How does a binder grip a surface that is both strongly charged and partly greasy? This site on a bacterial Lrp/AsnC family transcriptional regulator mixes carboxylates and lysines with small nonpolar side chains and exposed backbone. Covering it displaces water, so buried polar groups need new partners.

The target sequence is: MSAKAYILIEGAAGTVPSILKKVKEVDGVLTAHAVTGQYDVIALVEADDVNAVGKVSYSKIQMIEGVIRTITCNVVELD

The starting nanobody is: EVQLVESGGGLVQPGGSLRLSCAASGFTLKFRFMSWVRQAPGKGLEWIGRISGNGRTDYNPSLKSLVTISRDNSKNTLYLQMNSLRAEDTATYYCARRSEGDIGPGIEALAYWGQGTTVTVSS

Modelled complex:
């Protein structure tokens, strides 16, 4: 019925706290955390389908100041 | 077309309780922040609170003990439960939604409003 994905977010230097605060305001974002490693914020997103998940990244998260790029990792249910 | 229709208002005695409903059409409530706002006679708009797509709520601190926001996604309906009502809670109550893509948390971000339902707290 719905689709879930982890969206990996790269942010410009100094913008991670602001990005995290704003990502948590995006419709469809279930949780979000600042992380170490290659990416800066990881968000778990739920939407009506895979295309809607993609739009959360391109149409909403990328409008946040400081976001450089995102990668969408769709959840696969292996049961 | 986005529509929001509030109902459940009326006359209630001080100390009483009331549950307001907001029926949404033209969009799905699931996944969206939805807000309640009120306006007392002769006063400005007062933000009550909001509920996120995953059910997390944020409330105006001054009203937090009096209100609970919930929703039923199967009915596409938003609710406001109010308890221990006082005369000062007399107001028109609105449900509201942000425009597409807006991520602002406050009243200024709200683009779609219902007509409101009036609650009168009087003995």
């Amino acid at each position: 019925m719905s689709a879930k994905a982890y969206i990996l977010i790269e942010g410009a230097a100094g913008t991670v706290p602001s990005i995290l605060k704003k990502v948590k305001e995006v419709d469809g974002v279930l949780t979000a955390h600042a992380v170490t490693g290659q990416y800066d914020v990881i968000a778990l997103v739920e939407a009506d389908d895979v295309n809607a998940v993609g739009k959360v990244s391109y149409s909403k998260i990328q409008m946040i100041e400081g976001v450089i790029r995102t990668i969408t990792c769709n959840v696969v249910e292996l049961d | 077309e986005v529509q929001l229709v509030e109902s459940g208002g009326g006359l209630v005695q001080p100390g009483g309780s009331l549950r307001l409903s907001c029926a949404a059409s033209g969009f799905t409530l699931k996944f969206r922040f939805m807000s309640w706002v009120r306006q007392a006679p002769g006063k400005g708009l007062e933000w009550i609170g909001r509920i996120s797509g995953n059910g997390r709520t944020d409330y105006n601190p001054s009203l937090k003990s009096l209100v609970t926001i919930s929703r039923d996604n199967s009915k596409n309906t938003l609710y406001l439960q109010m308890n221990s009502l006082r005369a000062e809670d007399t107001a028109t109550y609105y449900c509201a939604r942000r425009s597409e893509g807006d991520i602002g948390p406050g009243i200024e971000a709200l683009a779609y409003w219902g007509q409101g339902t009036t609650v009168t707290v009087s003995s």

All structures and binding outcomes here are computed predictions, not experimental measurements. Numbering is sequential along each chain rather than by an antibody scheme. Every edit is to the binder's working design, the best so far.

## Candidate 1

Problem: In CDR1, Lys30 grazes target Glu46, while Arg32 forms a salt bridge with target Asp27. What does K30R+R32Y do?

Solution: Predicted binding is stronger, and both edits enter the working design. Arg30 pairs with target Glu46 and Tyr32 rests against target Asp27. These contacts apparently outweigh the losses, which include Arg32's salt bridge and one between binder Arg98 and target Glu25.

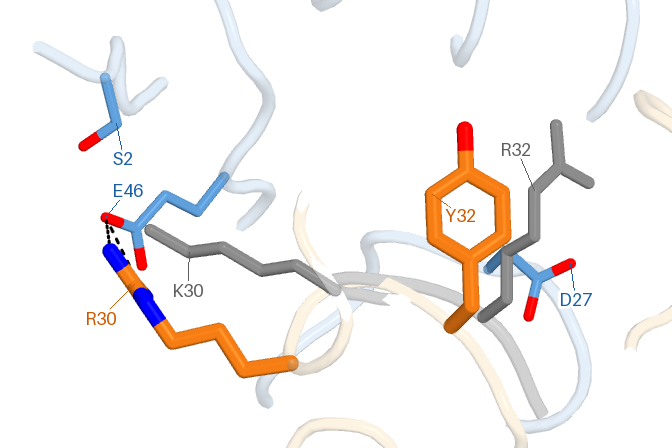
K30R+R32Y, with old side chains gray, new ones orange, and target Ser2, Asp27 and Glu46 blue. In every panel, a dashed line is a polar contact in that particular model; the discussion ignores those that don't recur across predictions.

## Candidate 2

Problem: Arg30 now pairs with target Glu46, and Tyr32 touches target Asp27. How does R30K+Y32H compare?

Solution: Predicted affinity decreases. Lysine and histidine keep those contacts, but binder Glu100 loses a salt bridge to target Lys60, so the cost may be indirect.

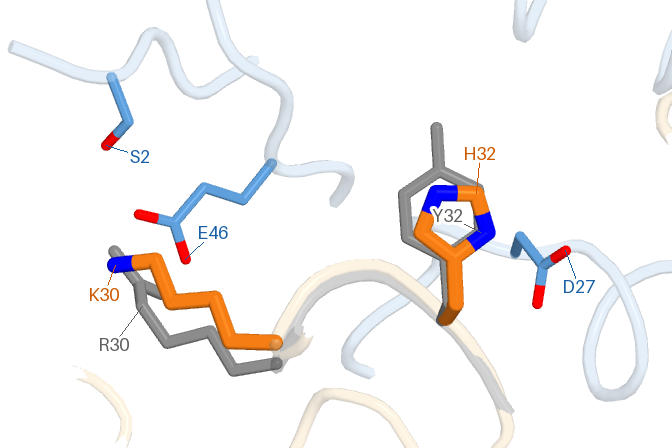
R30K+Y32H beside target Asp27 and Glu46.

## Candidate 3

Problem: Phe31 lies against target Glu46, Ala47 and Asp48, and Tyr32 against target Asp27. What follows from F31M+Y32N?

Solution: Predicted binding is much weaker, and the binder cannot be placed reliably. Removing neighbouring rings probably takes away broad, rigid packing surfaces.

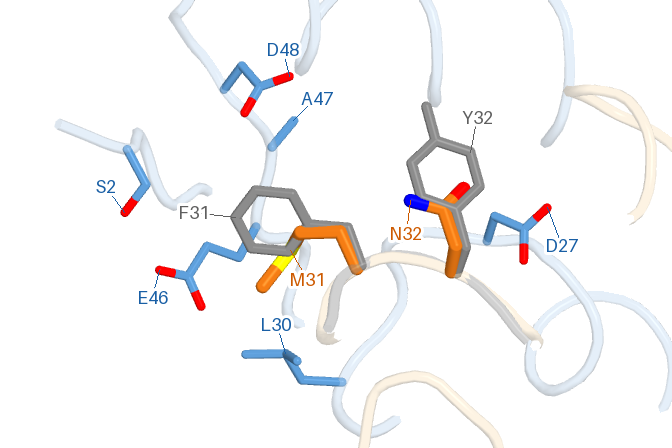
F31M+Y32N laid onto the earlier pose, near target Asp27, Glu46 and Asp48.

## Candidate 4

Problem: Arg30 pairs with target Glu46, while Phe33 contacts target Glu25 and makes a backbone hydrogen bond to target Asp27. What about R30S+F33I?

Solution: Predicted affinity falls sharply, leaving no dependable pose. The lost charge, the lost ring or both could be responsible.

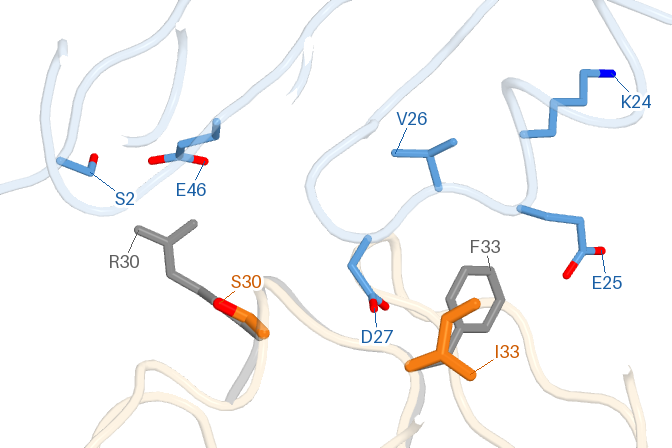
R30S+F33I overlaid on the earlier pose, with target Glu25, Asp27 and Glu46.

## Candidate 5

Problem: Phe33 rests on target Glu25. Arg98, in CDR3, hydrogen-bonds to that residue's backbone and pairs with target Asp27. How does F33Y+R98M fare?

Solution: It is expected to reduce affinity greatly. The bound arrangement is uncertain, but methionine offers neither arginine's charge nor its hydrogen-bond donors, a plausible handicap here.

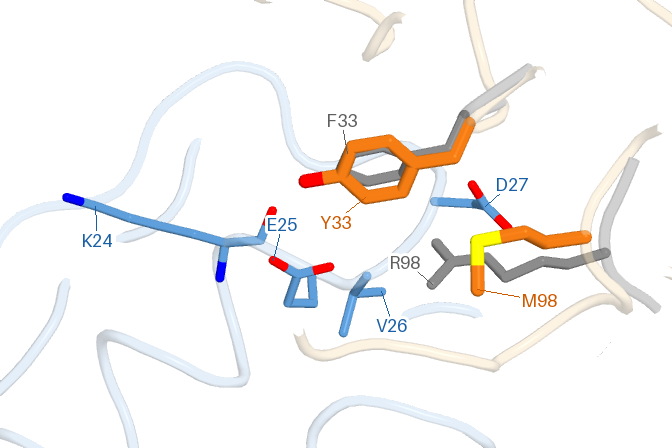
F33Y+R98M placed on the earlier pose, beside target Glu25 and Asp27.

## Candidate 6

Problem: Thr28 hydrogen-bonds to target Asp48, which Phe31 also touches. What happens with T28S+F31W?

Solution: Predicted affinity is lower. Trp31 adds contact with target Ser2 and a hydrogen bond to target Asp48, but Ser28 only brushes that aspartate, and binder Arg30 loses its salt bridge. The larger ring may gain contacts at its neighbours' expense.

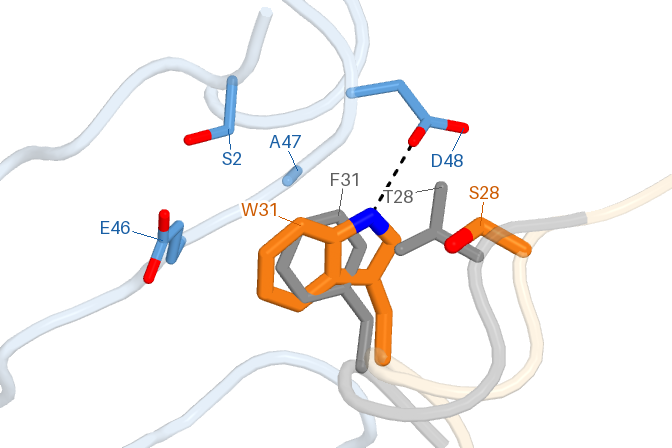
T28S+F31W with target Ser2, Glu46 and Asp48.

## Candidate 7

Problem: Phe33 contacts target Glu25, and Asn54, in CDR2, hydrogen-bonds to the backbone of target Leu30. Where does F33Y+N54I lead?

Solution: Predicted binding is greatly reduced, with no trustworthy placement. Isoleucine's side chain cannot make that hydrogen bond, and tyrosine's added hydroxyl may fit poorly.

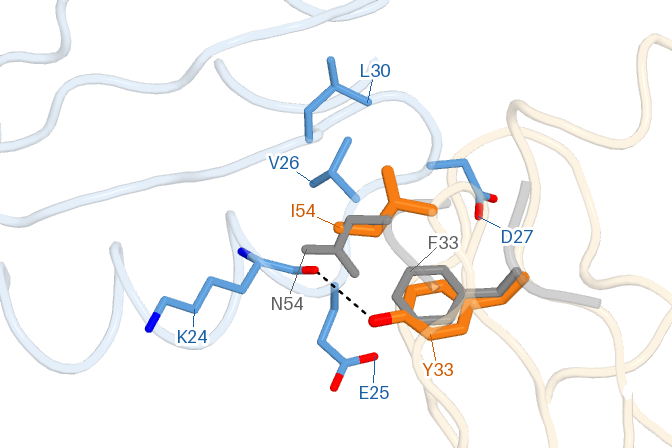
F33Y+N54I near target Glu25, Asp27 and Leu30.

## Candidate 8

Problem: Phe31 spans target Glu46 to Asp48, while Asn54 bonds to target Leu30. What is the effect of F31V+N54L?

Solution: Predicted affinity is far lower, and the contacts are unresolved. Valine may be too short to replace the ring, and leucine lacks asparagine's amide.

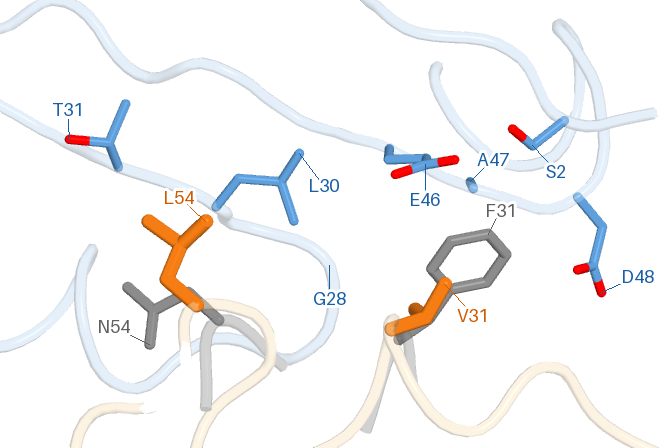
F31V+N54L beside target Leu30, Glu46 and Asp48.

## Candidate 9

Problem: Thr28 and Phe31 both meet target Asp48. How does T28Q+F31W turn out?

Solution: Predicted binding is much weaker, without a settled pose. Tryptophan costs less alongside serine in candidate 6, suggesting that the longer glutamine is hard to accommodate in this pairing.

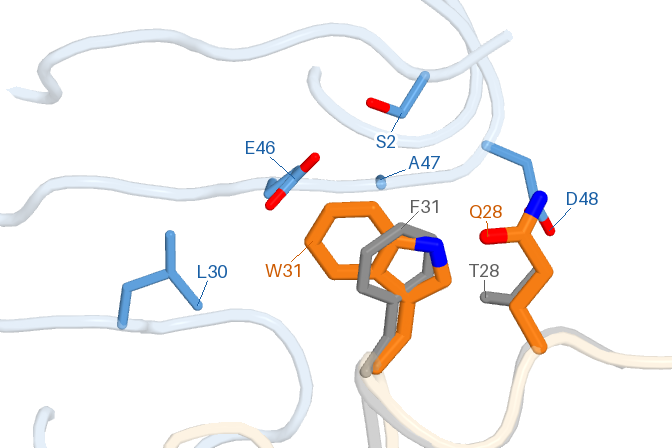
T28Q+F31W laid onto the earlier pose, with target Glu46, Ala47 and Asp48.

## Candidate 10

Problem: Phe31 covers target Glu46 to Asp48, and Gly101 skims target Lys60. What does F31M+G101D bring?

Solution: Predicted affinity decreases. Met31 keeps the backbone hydrogen bond to target Gly28 but loses the packing against target Asp48. Asp101 hardly reaches target Lys60, and binder Glu100 trades its salt bridge there for a backbone hydrogen bond. The added charge seems to offer little compensation.

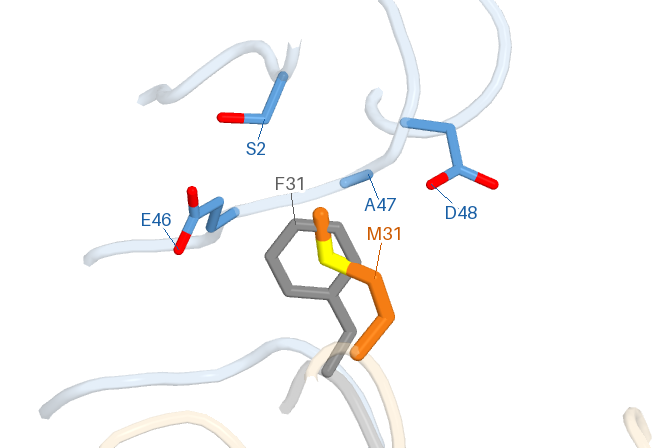
F31M with target Glu46, Ala47 and Asp48.

## Candidate 11

Problem: Phe31 lies over target Ala47 and its neighbours, and Asp102 just reaches target Asp27. What comes of F31I+D102K?

Solution: A large drop in affinity is predicted, and no clear pose emerges. Lysine might suit the nearby carboxylate, but any benefit is perhaps swamped by losing the ring.

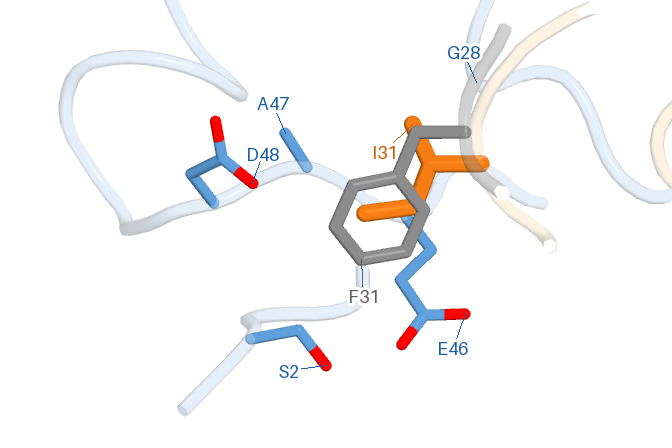
F31I near target Gly28, Glu46 and Asp48.

## Candidate 12

Problem: Thr28 hydrogen-bonds to target Asp48, and Arg50 pairs with target Glu25. How does T28N+R50K compare?

Solution: Predicted binding is reduced. Lys50 keeps the salt bridge and binder Arg56 gains a hydrogen bond to the backbone of target Lys24. However, Asn28 scarcely meets target Asp48 and binder Glu100 loses its bridge to target Lys60, which may tip the balance.

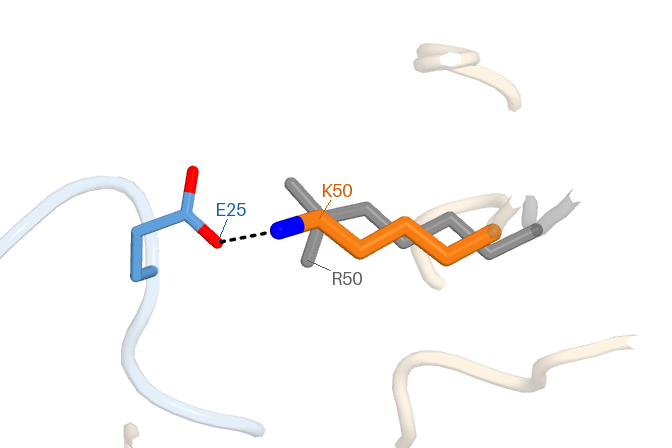
R50K beside target Glu25.

## Candidate 13

Problem: Ser52 and Gly53, in CDR2, make no steady contact with the target. What does S52A+G53F do?

Solution: Predicted binding is much stronger, and both edits join the working design. Phe53 lies across target Gly28, Val29, Leu30 and Glu46, while Ala52 still has no steady partner. Binder Arg98 regains its bridge to target Glu25, though binder Asn54 loses its hydrogen bond. Covering a partly nonpolar patch with a ring is the likely gain, but the two edits are not separated.

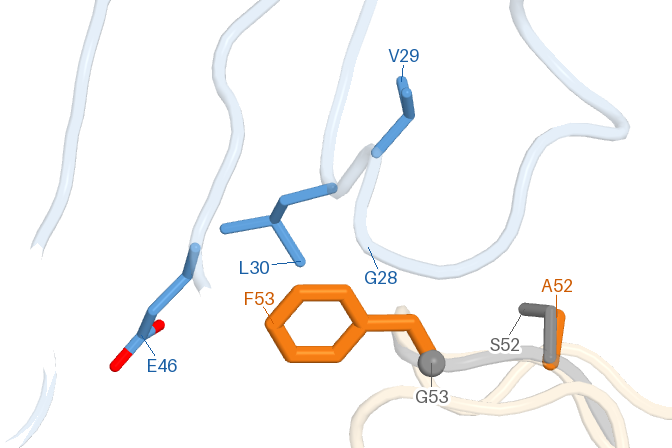
S52A+G53F with target Gly28, Val29, Leu30 and Glu46.

## Candidate 14

Problem: Phe31 still covers target Glu46 to Asp48, and Gly101 grazes target Lys60. What about F31L+G101A?

Solution: Predicted affinity decreases steeply, and the binder's position is uncertain. Leucine is nonpolar but not flat, so shape may matter at position 31, although alanine could also restrict CDR3.

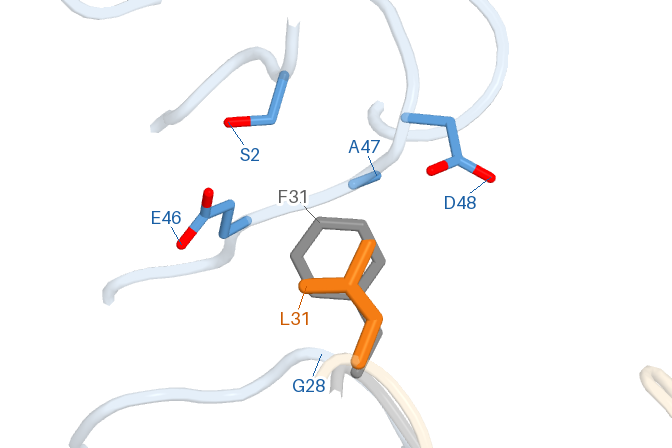
F31L beside target Glu46, Ala47 and Asp48.

## Candidate 15

Problem: Arg30 pairs with target Glu46, and Phe33 meets target Glu25 and Asp27. What follows from R30P+F33G?

Solution: The pair is expected to reduce affinity severely, and gives no reliable complex. Besides removing a charge and a ring, rigid proline and flexible glycine may reshape CDR1.

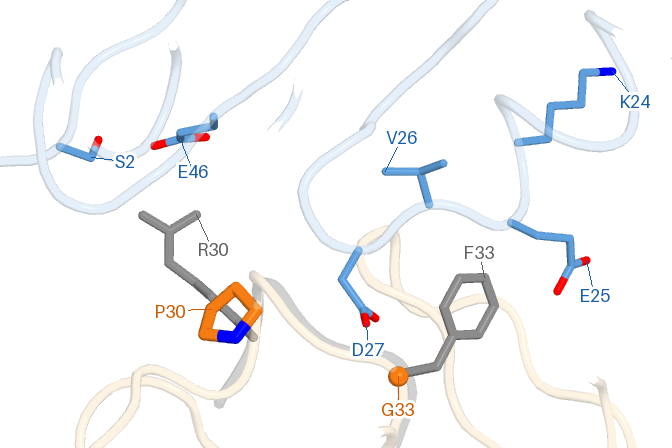
R30P+F33G overlaid on the earlier pose, near target Glu25, Asp27 and Glu46.

## Candidate 16

Problem: Arg30 bridges to target Glu46, and Phe53 covers target Gly28 to Leu30 and Glu46. How does R30K+F53G fare?

Solution: Predicted binding is weaker. Lys30 keeps the bridge and binder Asn54 recovers its hydrogen bond, but Gly53 only skims target Leu30. Because Ala52 remains, this supports a role for the ring, though the lysine edit may contribute.

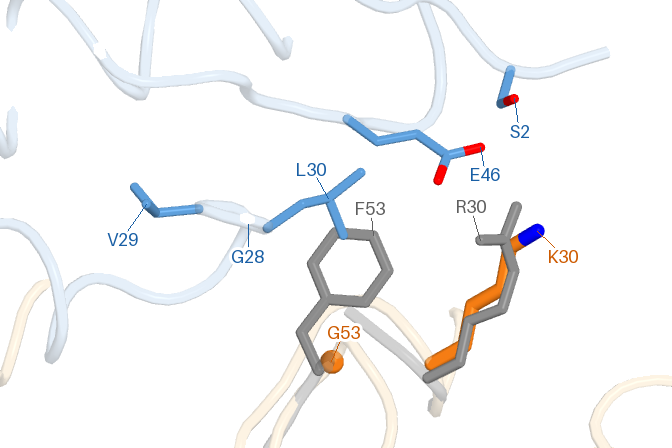
R30K+F53G with target Val29, Leu30 and Glu46.

## Candidate 17

Problem: Phe31 sits against target Glu46 to Asp48, and Tyr32 against target Asp27. What happens with F31Y+Y32H?

Solution: Predicted affinity is much lower, with no convincing pose. His32 is compatible with a pose in candidate 2, so suspicion falls on the new hydroxyl, although the surrounding sequence differs.

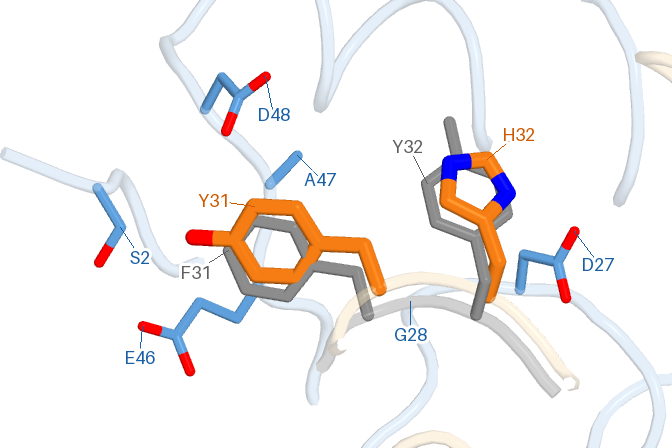
F31Y+Y32H near target Asp27, Glu46 and Asp48.

## Candidate 18

Problem: Arg50 pairs with target Glu25, and Ile103 nestles against target Lys22, Glu25 and Val26. Where does R50H+I103N lead?

Solution: Predicted binding is far weaker, and the interface is undefined. Histidine is shorter and mostly neutral, and asparagine is polar, so both charge pairing and nonpolar packing probably suffer.

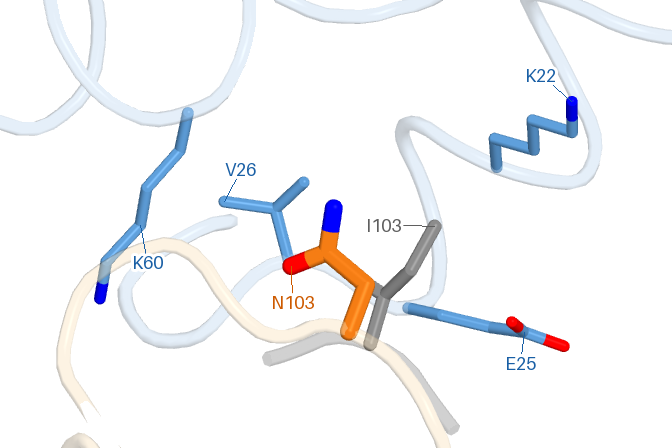
I103N beside target Lys22, Glu25 and Val26.

## Candidate 19

Problem: Thr28 hydrogen-bonds to target Asp48, and Phe31, besides packing there, bonds backbone to backbone with target Gly28. What does T28S+F31P do?

Solution: Predicted affinity drops greatly, and the binder has no well-defined placement. Proline removes the aromatic ring and constrains the backbone, which could disturb both packing and hydrogen bonding.

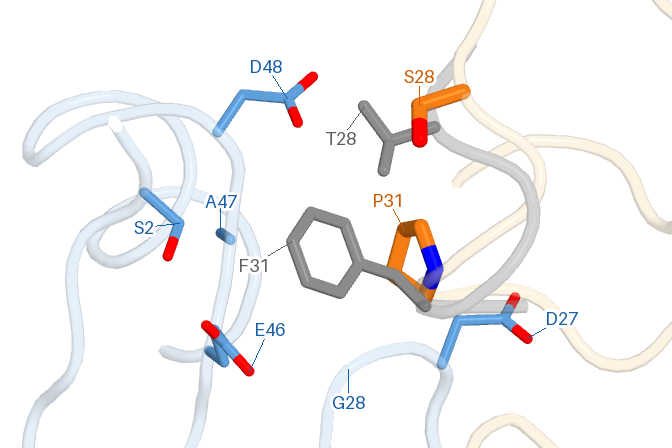
T28S+F31P with target Gly28, Glu46 and Asp48.

## What this target wants

The best design is candidate 13, which carries K30R+R32Y+S52A+G53F. Its predicted binding is much stronger than the starting nanobody's, and its interface is modelled with moderate confidence.

Its sequence is: EVQLVESGGGLVQPGGSLRLSCAASGFTLRFYFMSWVRQAPGKGLEWIGRIAFNGRTDYNPSLKSLVTISRDNSKNTLYLQMNSLRAEDTATYYCARRSEGDIGPGIEALAYWGQGTTVTVSS

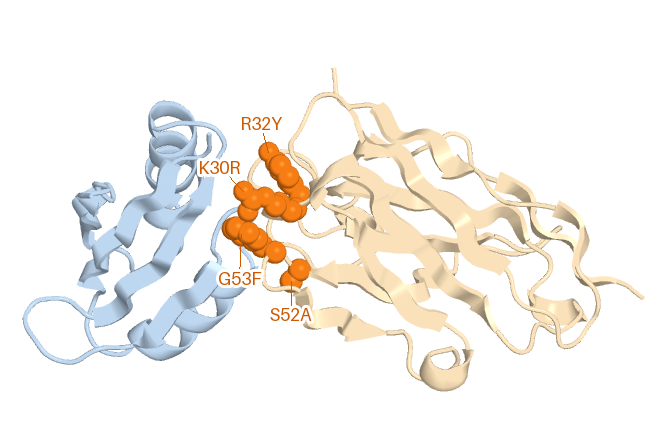
The whole final complex, with the target pale blue, the binder pale orange and side chains that differ from the start as orange spheres.

The predictions favor aromatic packing supported by positive charge. On the binder, Phe31 covers target Glu46 to Asp48, Tyr32 and Phe33 meet target Asp27 and Glu25, and Phe53 covers target Gly28 to Leu30. Ile103 adds aliphatic packing around target Val26.

For the target's carboxylates, the favored partners are binder arginines: Arg30 for Glu46, Arg50 for Glu25, and Arg98 for Glu25 and Asp27. Binder Thr28 supplies a hydrogen bond to target Asp48 that serine and asparagine do not reproduce.

The predictions argue against replacing binder Phe31 or Phe33, even with other aromatics, removing those positive charges, or making position 103 polar. Because edits come in pairs, these preferences are inferences. Overall, the predictions favor preserving these anchors and adding a ring where a loop passes over uncovered nonpolar surface.